Q: An aspartate of the kind that accepts phosphate in response regulators sits at this site, beside a stretch of hydrophobic side chains. The target is a response regulator from Pseudomonadota, possibly just one domain, and the binder is a 75-residue minibinder.

Target sequence: MRLLLVEDDPVLSRTMAQGLENAGYRVELAHTVEEAQHWWAVQAFDAVLLDLNLPHAAHARSGLGSGLTALRSARARGDRTPVLVL

Starting binder: NEKKEEEEQKKLLLKIAKFLKKFFEELYEEIKEELKELEEEEDEDNEEEIERIKYILKKVARAYKSVLKIILALQ

Modelled complex:
């Protein structure tokens, strides 16, 4: 089982990834929308764990979380990977 | 066929959500105890770390609530 974990906090993301790996998952971390878009486009995942509560950069205008951008991009490509929104 | 795929995805998401529920419960308590210890040290140099830890507690609490809703929806 291969998971993409989208979480901006470096300590929380590492802690979550370690816990999931100890449970038998393979975890790829993305700390930004760009990293999430990259990994989602180049690898097949069994599920995506998506944290919508990312800090707003100066460019996050509409109050939409950067995680939604990655999800919309994947869905626009026809990607149907299940997503667990945190 | 499609029904079978949807059931397998549902089972996977439920398994992950149940793991995360327990994980966030334990993590929240560990971080809360760490915050309590830092606040008891009465060291003003810890204020930035205390605020960061409070931010993480809020994230974990919100994630926990989200996971509970997911478990209810998938059961």
């Amino acid at each position: 089982m291969r998971l993409l974990l989208v979480e901006d906090d470096p300590v929380l993301s590492r802690t979550m990834a370690q816990g999931l790996e100890n449970a038998g998952y393979r975890v790829e971390l993305a700390h930004t929308v760009e990293e999430a878009q990259h990994w989602w486009a180049v690898q097949a995942f069994d599920a995506v764990l998506l944290d919508l509560n990312l800090p707003h950069a100066a460019h996050a205008r509409s109050g939409l979380g950067s995680g939604l951008t990655a999800l919309r991009s994947a869905r626009a490509r026809g990607d149907r990977t299940p997503v667990l929104v945190l | 066929n499609e029904k079978k795929e949807e059931e397998e995805q549902k089972k996977l998401l439920l398994k992950i959500a149940k793991f995360l529920k327990k994980f966030f419960e334990e993590l929240y308590e560990e971080i809360k105890e760490e915050l309590k210890e830092l606040e008891e040290e009465e060291d003003e140099d810890n204020e930035e770390e205390i605020e960061r830890i409070k931010y993480i507690l809020k994230k974990v609490a919100r994630a926990y609530k989200s996971v509970l809703k997911i478990i209810l929806a998938l059961q």

What kind of evidence is there?

A: Every structure and outcome here is a computed prediction, and none is a measurement. Each trial mutates the binder and is compared with the baseline, the best design so far.

Q: The first trial is Q9->I, F23->W and S66->W. Q9 rests on target P82, F23 on target T15 and M16, and S66 on target L86. Would this variant improve on the baseline?

A: No, it is a large predicted setback. No reliable binding arrangement emerges, so there are no new contacts to interpret. Two bulky tryptophans may be hard to accommodate, but no single mutation can be blamed.

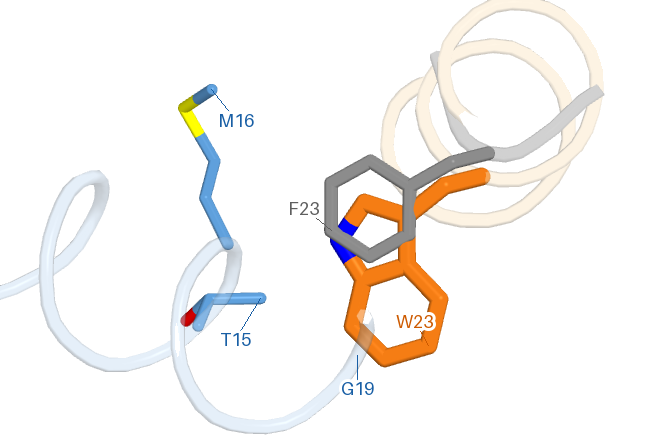
F23->W near target T15, M16 and G19, with the old side chain gray, the new one orange and target residues blue. These views use one predicted model apiece and draw its polar contacts as dashes; the text goes by what most predictions agree on, which may be fewer bonds.

Q: Take A17->L, F23->M and S66->R. A17 grazes target L84, while F23 and S66 sit as before. How is the interaction altered?

A: It is predicted to be greatly diminished. L17 packs on target L84, but M23 keeps only target M16, and R66 merely brushes target V85. Binder I16 loses target L49 and binder I70 loses target L84, suggesting a shifted fit that the packing gained elsewhere cannot offset.

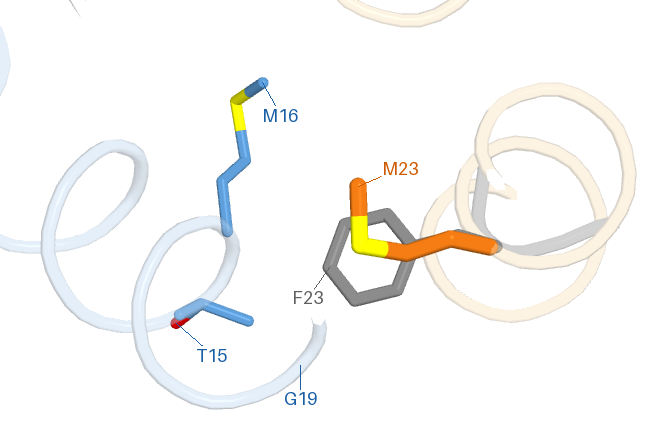
F23->M beside target T15, M16 and G19.

Q: I56 and A63, in the binder's second helix, lightly touch target D9 and L86 respectively. What would you anticipate from I56->V and A63->V?

A: Essentially no predicted change, so the baseline stays. V63 packs on target L86, and V56 still just reaches target D9. Binder R62 trades its hydrogen bond to target N53 for a salt bridge to target D51 and a hydrogen bond to the L86 backbone, perhaps an even exchange.

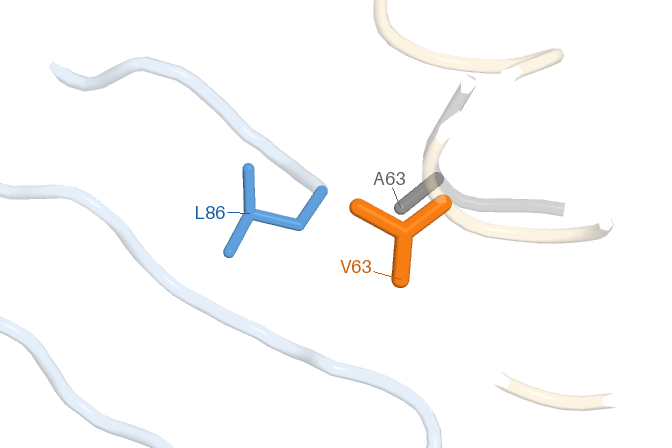
A63->V beside target L86.

Q: Next come F19->I, L20->W and I56->Y. F19 lies against target G19, L20 and A23, binder L20 against target L84, and I56 near target D9. Would swapping these in help?

A: No, the model predicts a large setback. W20 reaches widely, including target M16, L49 and L86, I19 slides from target G19 toward Y25, and Y56 skims target L12. Binder I16 loses target Y25 and L84, and binder K59 loses target D8. The tryptophan may be prying its neighbors away.

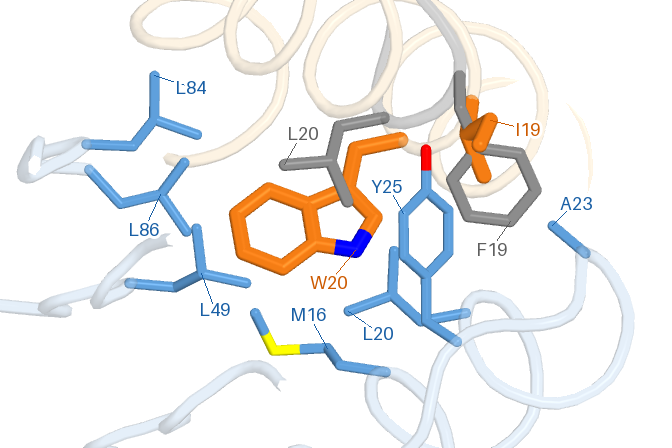
L20->W and F19->I among target M16, L20, A23, Y25, L49, L84 and L86.

Q: What do E8->R, L13->I and I56->L do to the interaction? E8 has no stable partner, L13 packs on target P82 and L84, and I56 grazes target D9.

A: The predicted interaction is enhanced, and all three enter the baseline. R8 still has no partner, I13 keeps the same two, and L56 lightly touches target D9, V11 and L12. Such small differences don't explain the gain.

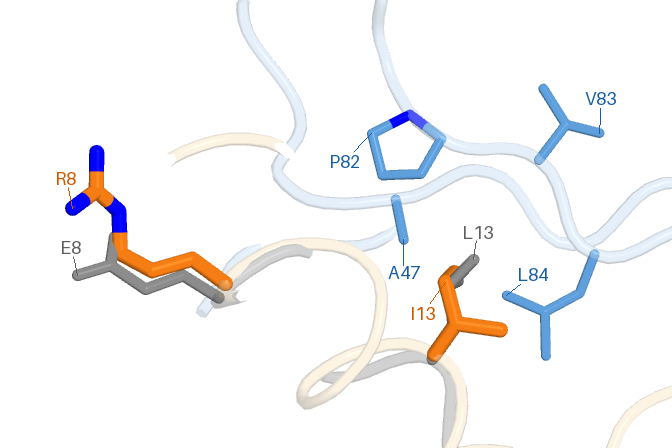
L13->I and E8->R, with target A47, P82, V83 and L84.

Q: Binder L27 brushes target L12 and T15, and I70 packs on target L84. What would you expect from L27->I and I70->L?

A: About the same predicted binding, so neither is kept. Both retain their partners, as might be expected when leucine and isoleucine trade places. Nearby, binder S66 gains a hydrogen bond to the backbone of target V85, while binder R62 stops packing on target N53.

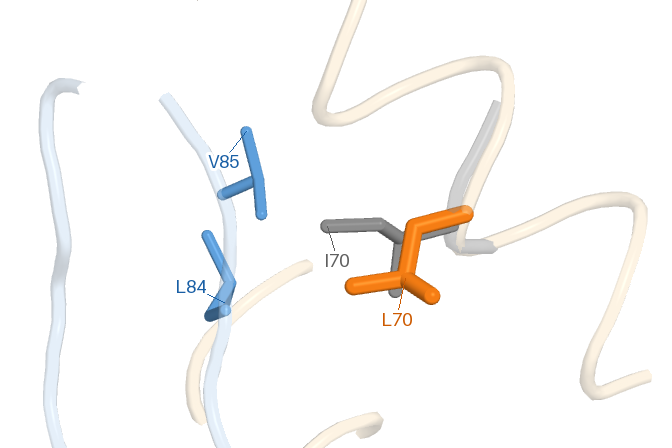
I70->L beside target L84 and V85.

Q: Now I13->M, F23->T and V60->S. I13 sits on target P82 and L84, F23 covers target T15 and M16, and V60 grazes target L12. Is this a better binder?

A: No, it is predicted to be far worse. M13 adds target V83 and S60 still grazes target L12, but T23 only skims target T15. A small polar side chain probably cannot cover that helix surface as a phenyl ring does, though the other mutations may contribute.

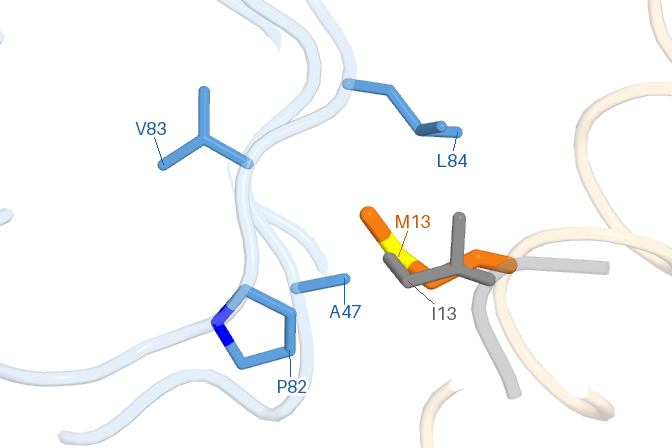
I13->M with target A47, P82, V83 and L84.

Q: K59 forms salt bridges with target E7, D8 and D51 and packs on target L12, while L27 lightly touches target L12 and T15. How do L27->A and K59->I change the interaction?

A: It is sharply diminished in the prediction. A27 has no lasting contact, and I59 just brushes target L12 and D51. The likely cost is leaving three clustered carboxylates without their positive partner.

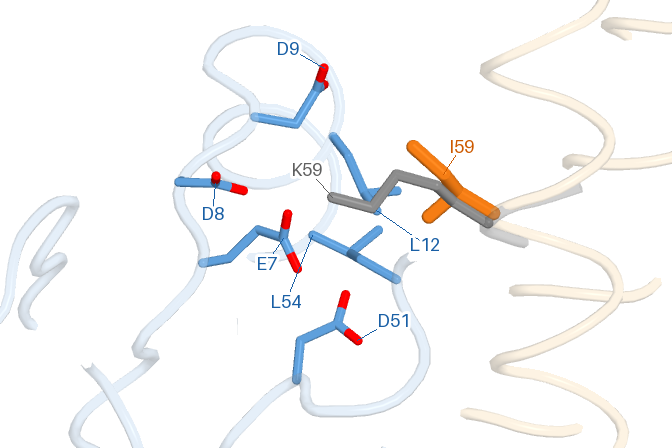
K59->I near target E7, D8, D9, L12, D51 and L54.

Q: What would you anticipate from F23->Y, F24->L and Y55->W? F23 packs on target T15 and M16, F24 on target M16, and Y55 grazes target P55.

A: A predicted decline. Y23 hydrogen-bonds to the backbone of target T15 and packs on T15 and G19, while L24 and W55 hold no steady contact. Neither 23 nor 24 now covers target M16, a loss that plausibly outweighs the hydrogen bond.

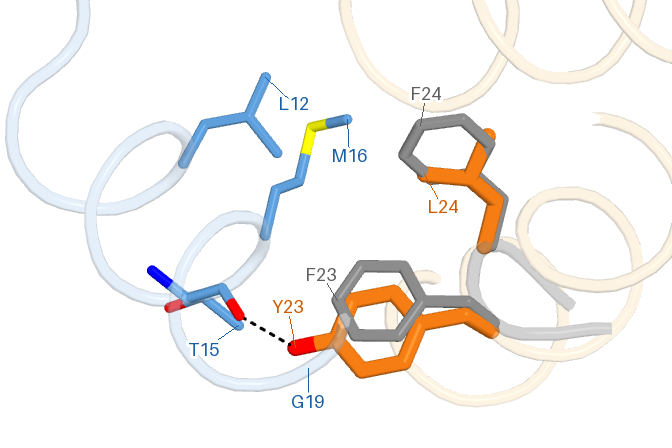
F23->Y and F24->L near target L12, T15, M16 and G19.

Q: Consider R52->Y and S66->N. R52 makes a salt bridge with target D9, and S66 rests on target L86. Would this pair beat the baseline?

A: Yes, it is a predicted improvement, and both are carried forward. Y52 hydrogen-bonds to target D9 and packs on D9 and V11. N66 stays against target L86 and hydrogen-bonds to its backbone, while binder F24 and A63 also pack on it. Combining polar bonds with packing may explain the gain, though the two mutations are not separated.

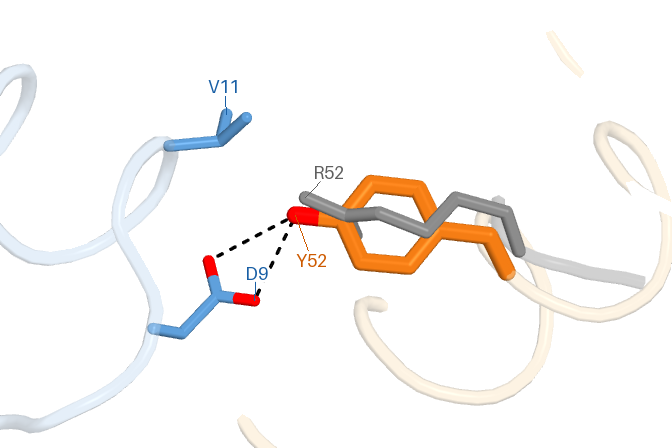
R52->Y beside target D9 and V11.

Q: Binder L20 packs on target L84, and R62 now only grazes target N53. What do L20->I and R62->Q do to the interaction?

A: The model has it greatly diminished. I20 moves onto target L20, and Q62 has no stable partner. Binder A17 gains target L84, but binder I16 loses it, and binder F24 loses target L86. Branching nearer the backbone at 20 may upset this packing.

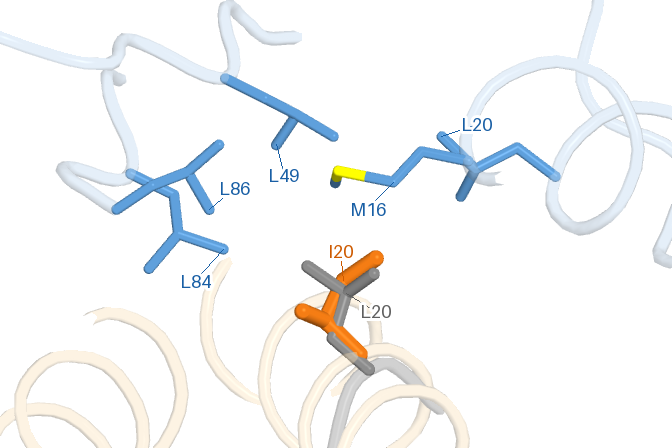
L20->I among target M16, L20, L49, L84 and L86.

Q: Suppose L20->I comes with I16->Q. I16 nestles among target L3, Y25, L49 and L84, and binder L20 shares target L84. What would you expect?

A: A steep predicted decline, with no dependable placement of the binder. Burying a polar amide among hydrophobic side chains is probably costly, although L20->I could also be responsible.

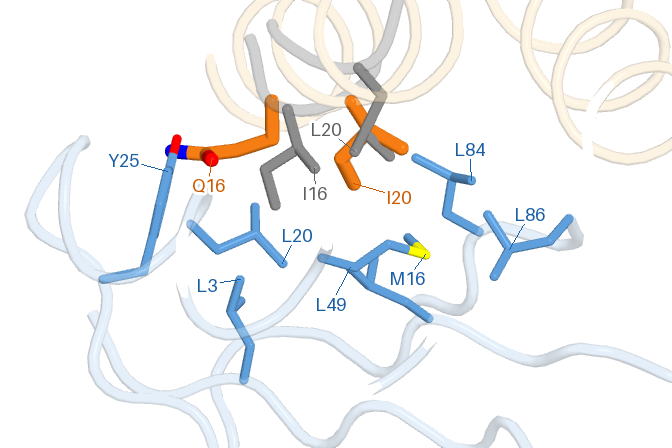
I16->Q and L20->I laid onto the earlier design's pose, with target L3, M16, L20, Y25, L49, L84 and L86.

Q: K15 skims target Y25, and F23 covers target T15 and M16. Would K15->V with F23->W improve things?

A: No, it is a predicted setback. Both keep their partners, but binder L27, which packs on target T15 in the baseline, no longer does. The larger ring may crowd that neighbor, though K15->V could play a part.

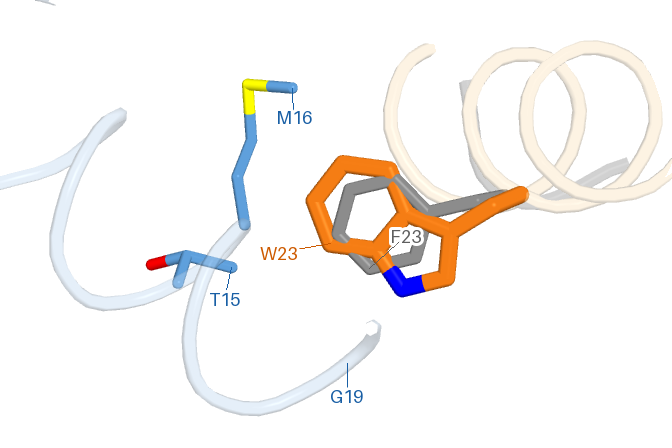
F23->W against target T15, M16 and G19.

Q: How do Y52->S and K59->N alter the interaction? Y52 engages target D9 and V11, and K59 engages target E7, D8, D51 and L12.

A: It is predicted to be diminished. S52 makes no lasting contact, and N59 packs on target P55 instead. Both side chains are shorter, and a neutral amide cannot form salt bridges, which probably explains the loss.

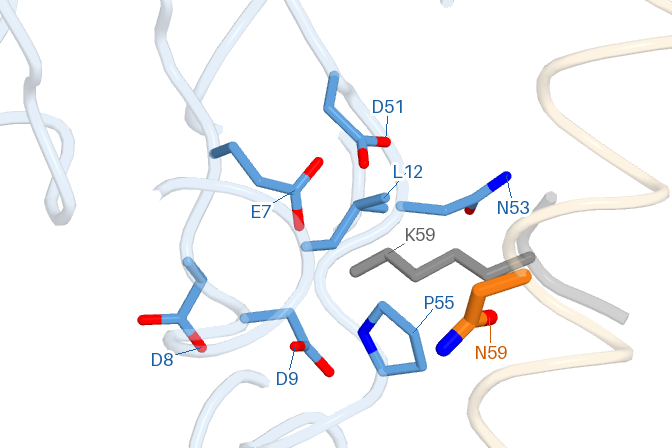
K59->N near target E7, D8, D9, L12, D51, N53 and P55.

Q: F24 packs on target M16 and L86, R62 grazes target N53, and N66 bonds to the backbone of target L86. What would you anticipate from F24->E, R62->F and N66->Y?

A: A large predicted decline. E24 barely reaches its former partners, F62 brushes target L86, and Y66 packs on target V85 without the hydrogen bond. A carboxylate likely suits this hydrophobic patch poorly, and the grip on target L86 looks looser.

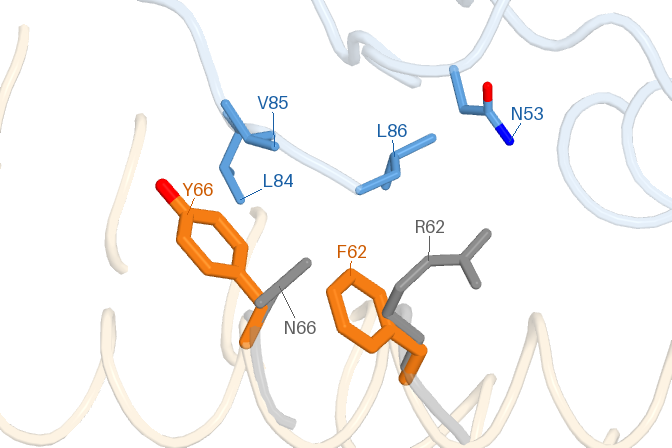
N66->Y and R62->F near target N53, L84, V85 and L86.

Q: Would A17->E and L27->Q make a better binder? A17 lightly touches target L84, and L27 packs on target T15.

A: No, the predicted setback is large. E17 presses on target L84 while binder L20 and I70 lose it, and Q27 only skims target T15. As with leucine earlier, a larger residue at 17 may displace other packing.

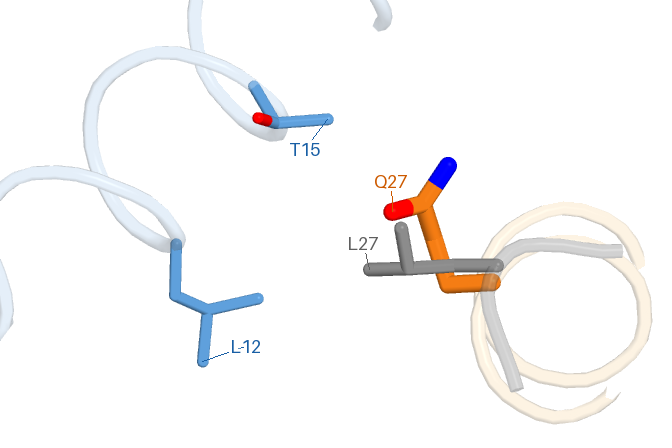
L27->Q near target L12 and T15.

Q: Take Q9->T, L20->R and R62->W. Q9 rests on target P82, binder L20 on target L84, and R62 grazes target N53. What happens to the interaction?

A: It is predicted to be greatly diminished, and the model finds no trustworthy arrangement. A charge in the hydrophobic center is the likeliest culprit, though it is not isolated.

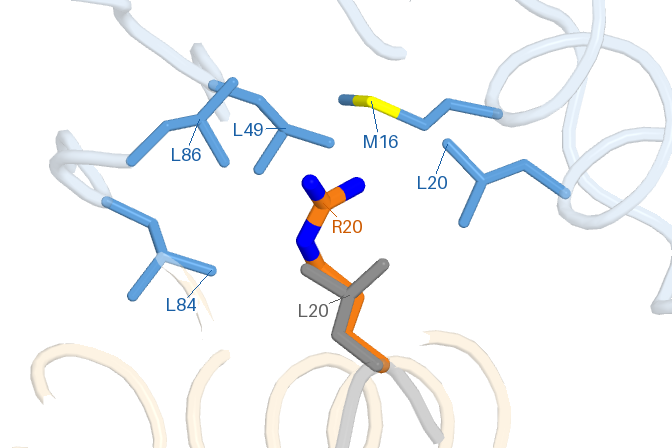
L20->R among target M16, L20, L49, L84 and L86.

Q: N1, at the binder's tip, and E33, in its first helix, have no steady target contact. What would you expect from N1->S and E33->K?

A: Essentially no predicted change, and the baseline stays. Neither new residue engages the target, which probably explains the indifference.

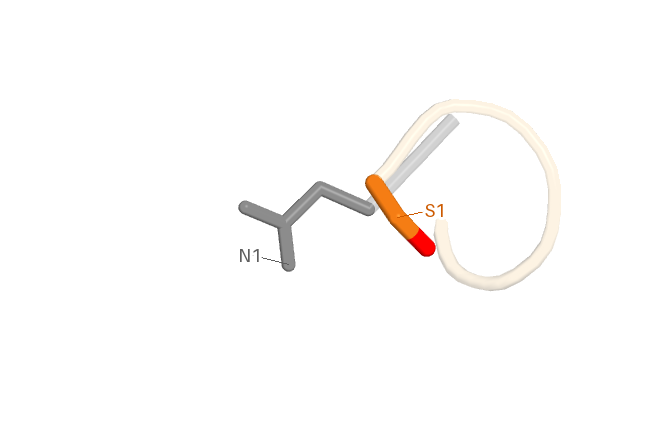
N1->S, with no target residue close enough to draw.

Q: Which design is best overall?

A: The one carrying E8->R, L13->I, R52->Y, I56->L and S66->N. It is predicted to bind far better than the start, with a confidently modelled interface.

Final binder: NEKKEEERQKKLILKIAKFLKKFFEELYEEIKEELKELEEEEDEDNEEEIEYIKYLLKKVARAYKNVLKIILALQ

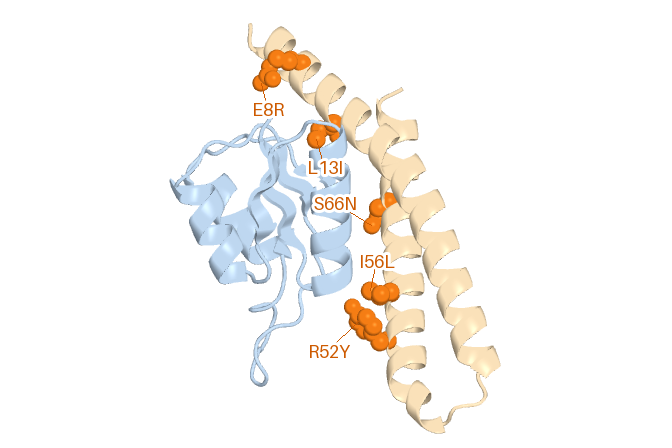
The final complex, with the target pale blue, the binder pale orange and side chains that differ from the start as orange spheres.

Q: What does this target want from a binder?

A: The predictions favor a closely fitted hydrophobic face: binder I13, I16, L20 and I70 around target L84, and binder F19, F23, F24 and L27 along the target helix from T15 to A23. They also favor a positive K59 at target E7, D8 and D51, and side chains that both pack and hydrogen-bond, with Y52 at target D9 and N66 at target L86.

They disfavor polar or charged residues at binder 16, 20 and 24, anything larger at 17, bulk at 66, and replacing L20, F23 or K59. Because the mutations come in groups, each preference remains an inference.